Student: How does a small protein grip a site where greasy leucines lie among charged arginines and glutamates, covering the hydrocarbon without stranding the charges? The target is a DUF1285 domain-containing protein from Halomonadaceae, and the binder has 65 residues.

Target: MSLEPLLAHLAPLGPMPPLERWDPPLSGDMDLTIDAEGHWIHEGAPIRRAPLVRLLASVLRREADGHYYLVSPEEKWRIRVVDRPLLIVDADRDEGGDWWLTTQVGERVRLDGDHLLTLSRTPDGARVPELALRHGLSGRLNRPLFYRLVEAAEHRRRGETLALGLASGGHWHPLGCLDADGNEVACD

Starting binder: MKTKEEKVAERIFEAFPGSDDPEVLKQVLAFQREVEAGELTESELELFADLYGLNEERRRRRRRR

A model of the two together, with the target as the first chain:
Amino acid sequence: MSLEPLLAHLAPLGPMPPLERWDPPLSGDMDLTIDAEGHWIHEGAPIRRAPLVRLLASVLRREADGHYYLVSPEEKWRIRVVDRPLLIVDADRDEGGDWWLTTQVGERVRLDGDHLLTLSRTPDGARVPELALRHGLSGRLNRPLFYRLVEAAEHRRRGETLALGLASGGHWHPLGCLDADGNEVACD
Amino acid sequence: MKTKEEKVAERIFEAFPGSDDPEVLKQVLAFQREVEAGELTESELELFADLYGLNEERRRRRRRR
Repeated sequence: MSLEPLLAHLAPLGPMPPLERWDPPLSGDMDLTIDAEGHWIHEGAPIRRAPLVRLLASVLRREADGHYYLVSPEEKWRIRVVDRPLLIVDADRDEGGDWWLTTQVGERVRLDGDHLLTLSRTPDGARVPELALRHGLSGRLNRPLFYRLVEAAEHRRRGETLALGLASGGHWHPLGCLDADGNEVACD
Repeated sequence: MKTKEEKVAERIFEAFPGSDDPEVLKQVLAFQREVEAGELTESELELFADLYGLNEERRRRRRRR
């Protein structure tokens, strides 16, 4: 059966409800892990093709309990996420000077008040920024991008602390803070 | 007689996309073409069948709990 007649059948029904409106009961735990390098592994088998990962990421959410779920109208499945569910792999500035970050699945997201960059620890203890995305999800900056952004960062003196960051979308987005000796410290 | 792959594609389309975003629609169409071409692995097919409620035994267990 061709999918084109199915597409035509669905068009008159209008858009499907947003993901945040689906609240089925928990169906169980799925043997699916997103590792710290952004690989999706189902029952020991990697999902290698970006369109499949993109599709699954669009129905993934983090709920208030801190867990991650794949959700459809009828099913909700808990999955395992080692660090963050997505990686940020590229960035560029627009003509207005705002920063746009690109996820491993090709989404472009502006740094602004709805998509904040914050520091957190990776599983190996490093402080690396993560980008708020949607539905409680975030993306970890990969290391090459992180170092490239540090090179482009604005510097702000706050007492004896040097703050490195990006100004975008009307907000300051931290990349890190250094003390007077150049050592990494918390950004407070 | 619809294959499991065709049923998965239909359920994804019926449930997803729920938005006016043309990029989401393109991703769904790309996925549907992969399903029609038989390009899903057995593992991938089982994942989507679970997610979209096509494994009857698991649905019956959920109801009883």

Tutor: Compare each variant with the baseline, the best design so far. All structures and binding outcomes here are computed predictions, not measurements.

Student: Take V to I at position 24, E to D at 34 and E to L at 39. Binder V24 has no stable contact, E34 grazes target R49, and loop residue E39 hydrogen-bonds to that arginine through its backbone. True or false: predicted binding weakens.

Tutor: False; it is predicted to tighten, and this becomes the baseline. The binder shifts, its D34 forming a salt bridge with target R49 and its L39 lying against that arginine. Binder I24 brushes target R54, L55 and S58. Matching both the charged tip and the hydrocarbon stem of arginine may help, though no edit is isolated.

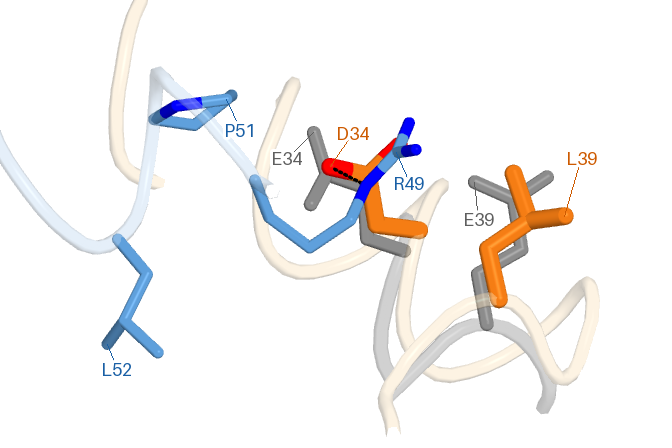
E to D at 34 and E to L at 39 near target R49, P51 and L52, with old side chains gray, new ones orange and target residues blue. Here and below, any dashes link polar atoms that lie close in one sampled model; the text goes by what most predictions agree on, which may be fewer bonds.

Student: Are F to L at position 16 and R to Q at 59 an improvement? Binder F16, in a loop, rests on target L55, and binder R59 pairs with target E74.

Tutor: No, a predicted step backward. Binder L16 only skims target M16 and L55, and binder Q59 has no lasting partner. Either the reduced packing or the lost salt bridge could be responsible.

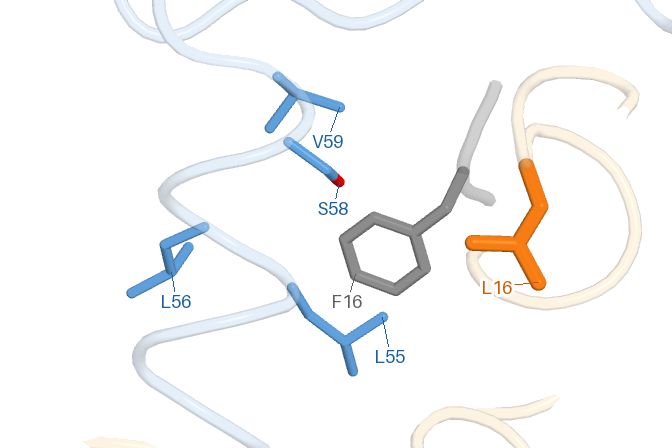
F to L at 16, with target L55, L56, S58 and V59.

Student: Summarise the effect of L to F at position 39 and E to Q at 44. Binder L39 touches target R49. Binder E44, in helix 3, meets target I47 and L52 and hydrogen-bonds to the backbone of R48 and R49.

Tutor: Greatly reduced predicted binding. The pose moves; binder F39 still contacts target R49, but binder Q44 only grazes target H42, I47 and L52. The neutral amide may be a poorer backbone partner than the carboxylate, although the bulkier F39 could contribute.

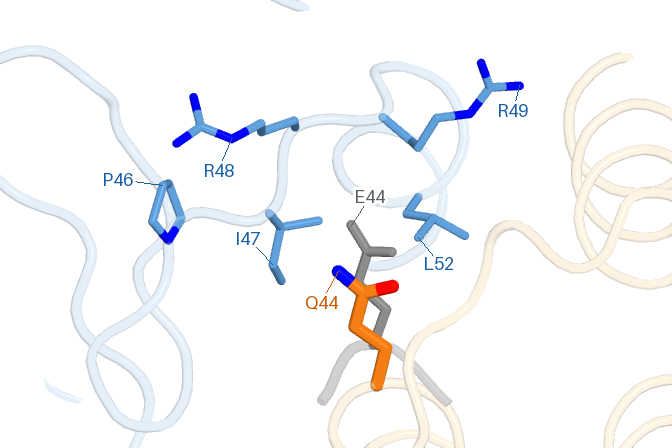
E to Q at 44, with target I47, R48, R49 and L52.

Student: Is predicted binding better with F to W at position 31 and G to E at 53? Binder F31, in helix 2, covers target L52 and L55, while the loop glycine lightly touches target E74 and E75.

Tutor: No, it is predicted to be far worse, with no reliable placement of the binder. Tryptophan may be too large for the spot, or the glutamate may repel the target's acids, but there are no contacts to check.

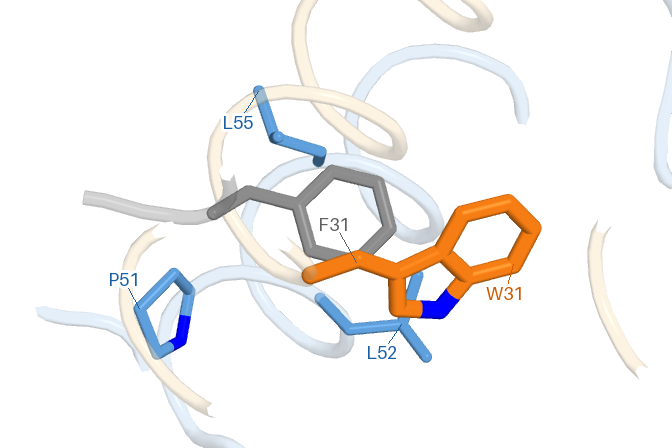
F to W at 31, laid onto the earlier pose beside target P51, L52 and L55.

Student: With E to Y at position 44 and F to M at 48, would the modelled complex be more or less stable? Binder E44 holds those backbone hydrogen bonds, and binder F48 just reaches target L52.

Tutor: Much less stable, by prediction, and no convincing pose emerges. Tyrosine may not fit where the carboxylate sits, but the methionine's share is unknown.

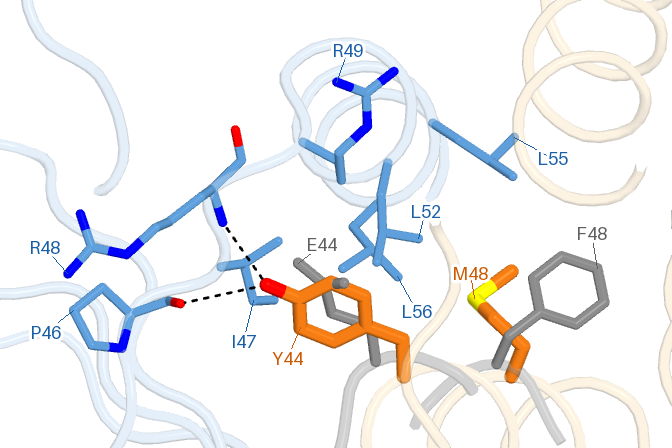
E to Y at 44 and F to M at 48, with target I47, R48, R49, L52 and L55.

Student: Consider P to E at position 17, I to V at 24 and E to A at 42. The proline brushes target M16 and P17, the isoleucine brushes target R54, L55 and S58, and the glutamate has no regular partner. True or false: computed binding weakens.

Tutor: False; predicted binding is roughly equal, and the baseline stays. The pose shifts, and none of the new residues keeps a contact. This suggests that binder I24 matters little to the earlier gain.

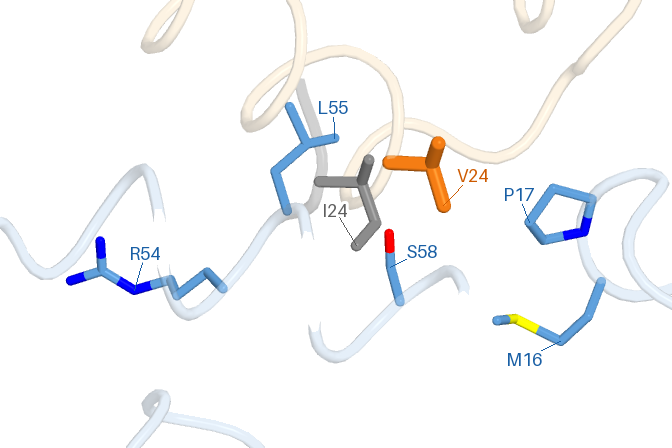
I to V at 24, with target R54, L55 and S58.

Student: Do F to L at position 13, L to Y at 25 and E to K at 44 improve things? Binder F13 sits on target L10, binder L25 grazes target L7, and binder E44 bonds to the target backbone.

Tutor: No, a large predicted step backward, without a trustworthy pose. Lysine would put positive charge near target R48 and R49. All three replacements of binder E44 fare badly, which suggests that glutamate suits this loop, though each comes with other edits.

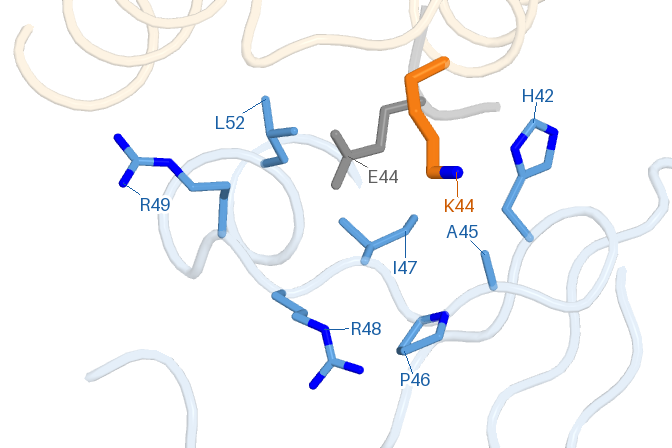
E to K at 44, with target I47, R48, R49 and L52.

Student: Summarise the consequence of E to W at position 23, L to Y at 25 and L to S at 47. The first two positions skim target R54 and L7 respectively. Binder L47, in helix 3, nestles against target M30, L32, H42 and L56.

Tutor: Sharply reduced binding is predicted, and the binder's placement is uncertain. Small, polar serine probably cannot fill that largely hydrophobic patch, though the two new aromatics may also interfere.

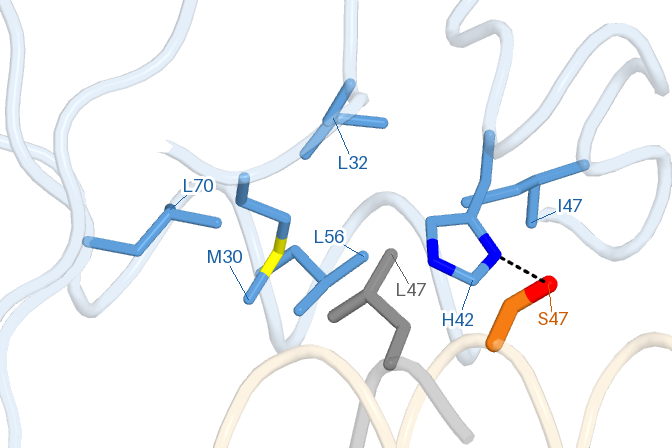
L to S at 47, with target M30, L32, H42 and L56.

Student: Is it predicted to bind better with L to A at positions 29 and 51? Binder L29 just reaches target L3. Binder L51, in helix 3, lies against target L70, V71 and S72, its backbone hydrogen-bonding to that serine.

Tutor: Yes, better in the prediction, and both edits join the baseline. Binder A51 keeps only target L70, but the binder resettles, bringing its V8, R11 and P17 onto target L3, L7 and L13 respectively. Some contacts go, including binder F16 on target L55. Smaller side chains may allow a better overall seating, though neither edit can take sole credit.

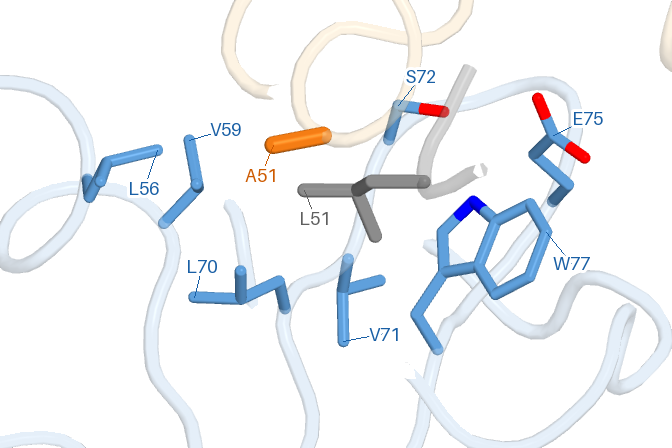
L to A at 51, with target L70, V71, S72 and W77.

Student: Would R to K at position 11 and Y to F at 52 make the predicted complex more or less stable? Binder R11 touches target L7. Binder Y52 lies on target L55 and V59, hydrogen-bonding to S58 and the L55 backbone.

Tutor: About equally stable as modelled, so neither is kept. Binder K11 loses its contact, while F52 retains the packing without the hydrogen bonds. The ring seems to matter more than the hydroxyl, although a new contact between binder L54 and target L10 may compensate.

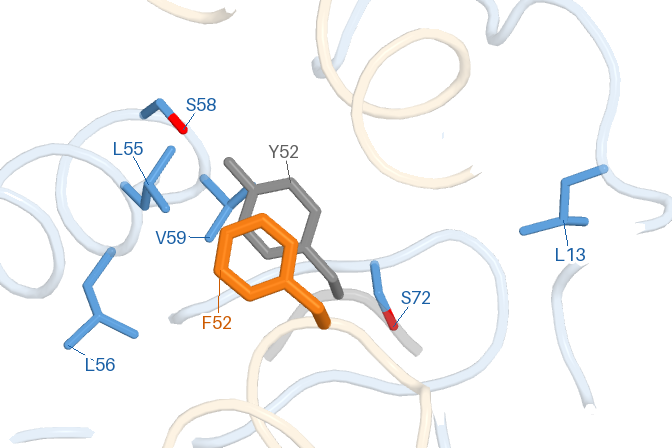
Y to F at 52, with target L55, S58 and V59.

Student: Take D to S at position 21, E to L at 23 and Q to R at 27. Of these, only binder Q27, in helix 2, has firm contacts, with target R54 and L55. True or false: the variant is expected to bind less tightly.

Tutor: True; predicted binding is far weaker, with no dependable pose. Placing arginine beside target R54 might cause repulsion, but that is conjecture.

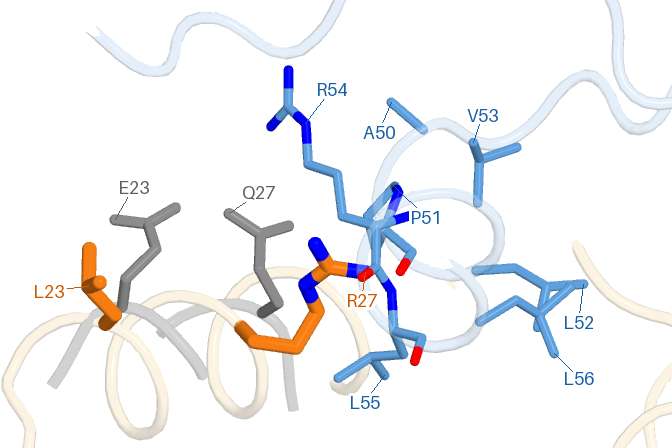
Q to R at 27 and E to L at 23, laid onto the earlier pose near target P51, R54 and L55.

Student: Is Q to R at position 27 with A to L at 51 an improvement? The glutamine meets target R54 and L55, and the alanine meets target L70.

Tutor: No, a big predicted step backward. In a shifted pose, binder R27 hydrogen-bonds to target S58 and the R54 backbone and pairs with E107, but approaches the positive target R134. Binder L51 regains its old contacts, while binder V8 and R11 leave target L3 and L7. Both R27 variants fare badly, so charge crowding is plausible, though leucine may add to the cost.

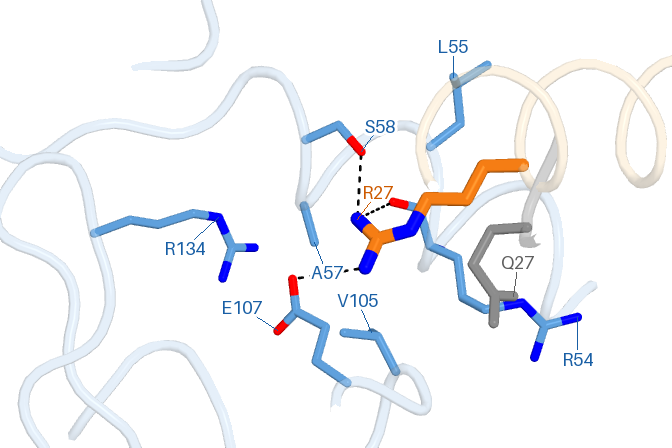
Q to R at 27, with target R54, S58, E107 and R134.

Student: Summarise what L to Q at position 47 and E to Q at 57 do. Binder L47 now contacts target M30, H42 and L56, and binder E57, in helix 4, touches target H9.

Tutor: Much reduced predicted binding, with no well-defined pose. As with serine, a polar residue at 47 probably suits that patch poorly, though again it is not changed alone.

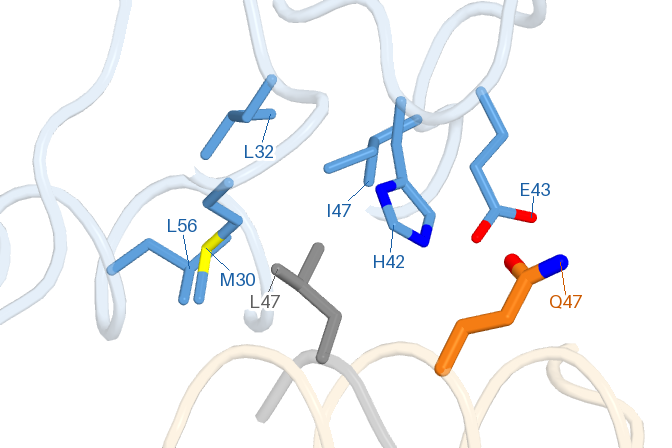
L to Q at 47, laid onto the earlier pose among target M30, L32, H42 and L56.

Student: Is modelled binding better with F to Y at position 16 and E to D at 57? Binder F16 now has no persistent contact, and binder E57 rests on target H9.

Tutor: No, it is predicted to be about the same, so the baseline holds. Neither new residue engages the target. The pose shifts, and binder V8, R11 and P17 leave their target leucines while binder V35 gains target L3. Those particular contacts therefore look replaceable.

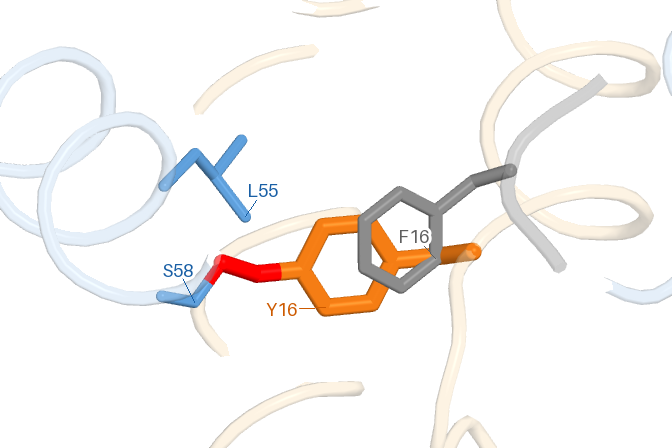
F to Y at 16 near target L55 and S58, with the old binder laid onto the new pose.

Student: Would F to A at position 48 and A to L at 51 make the modelled complex more or less stable? Binder F48 now presses on target L52 and L55, and binder A51 on target L70.

Tutor: Less stable, as computed. Binder A48 loses touch with the target, and L51 recovers its former contacts as the pose moves. Lost aromatic packing, added bulk at 51, or both could explain it.

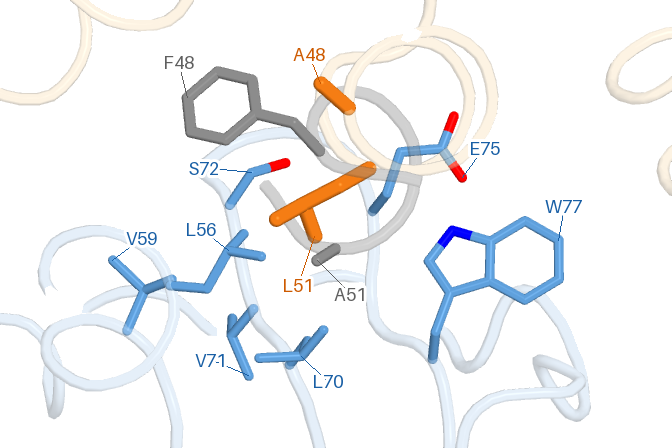
A to L at 51 and F to A at 48, with target L56, L70, V71 and S72 and the old binder laid onto the new pose.

Student: Take D to S at position 21, E to L at 23 and A to L at 51. The two acids lack stable contacts, and the alanine touches target L70. True or false: computed binding weakens.

Tutor: True, it is predicted to weaken. Binder L23 reaches target G106 and E107, and binder L51 again meets target L70, V71 and S72 in a shifted pose. Every variant restoring L51 loses ground, which suggests that its extra local contacts come at a cost to the overall fit, although none isolates it.

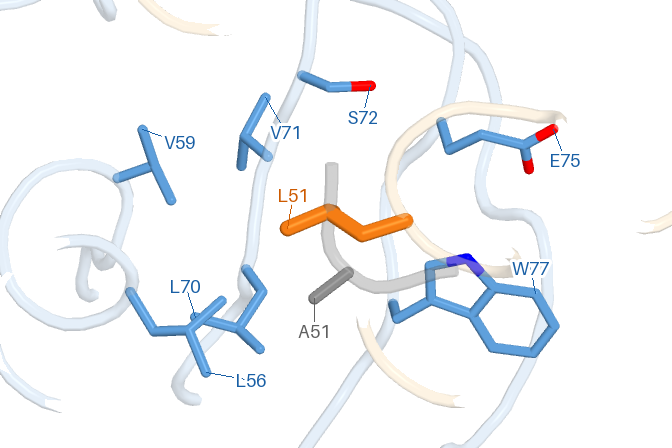
A to L at 51 beside target L70, V71 and S72, with the old binder laid onto the new pose.

Student: Which design comes out best?

Tutor: The one carrying V to I at position 24, L to A at 29, E to D at 34, E to L at 39 and L to A at 51. It is predicted to bind far better than the start, with a confidently modelled interface.

Final binder: MKTKEEKVAERIFEAFPGSDDPEILKQVAAFQRDVEAGLLTESELELFADAYGLNEERRRRRRRR

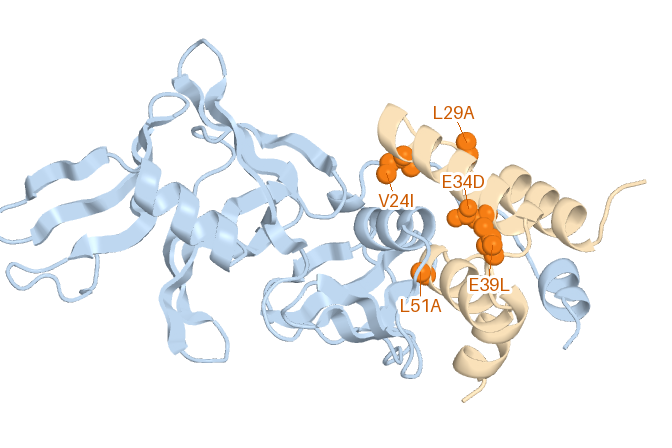
The whole final complex, with the target pale blue, the binder pale orange and side chains that differ from the start as orange spheres.

Student: So what does this target want from a binder?

Tutor: The predictions favor a hydrophobic centre, with binder F31 and F48 over target L52 and L55, and binder L47 against target M30, H42 and L56. Binder position 52 takes either tyrosine or phenylalanine against target L55 and V59, while position 51 appears to prefer small alanine. At the polar edge, they favor binder D34 and L39 around target R49, glutamate at binder position 44 and neutral glutamine at 27.

Because the edits come in groups, the warnings are inferences: avoid polar residues at 47, arginine at 27, leucine at 51 and replacing the glutamate at 44, and be wary of enlarging 31 or shrinking 48. The predictions favor a binder that sits well as a whole, even when one side chain touches less.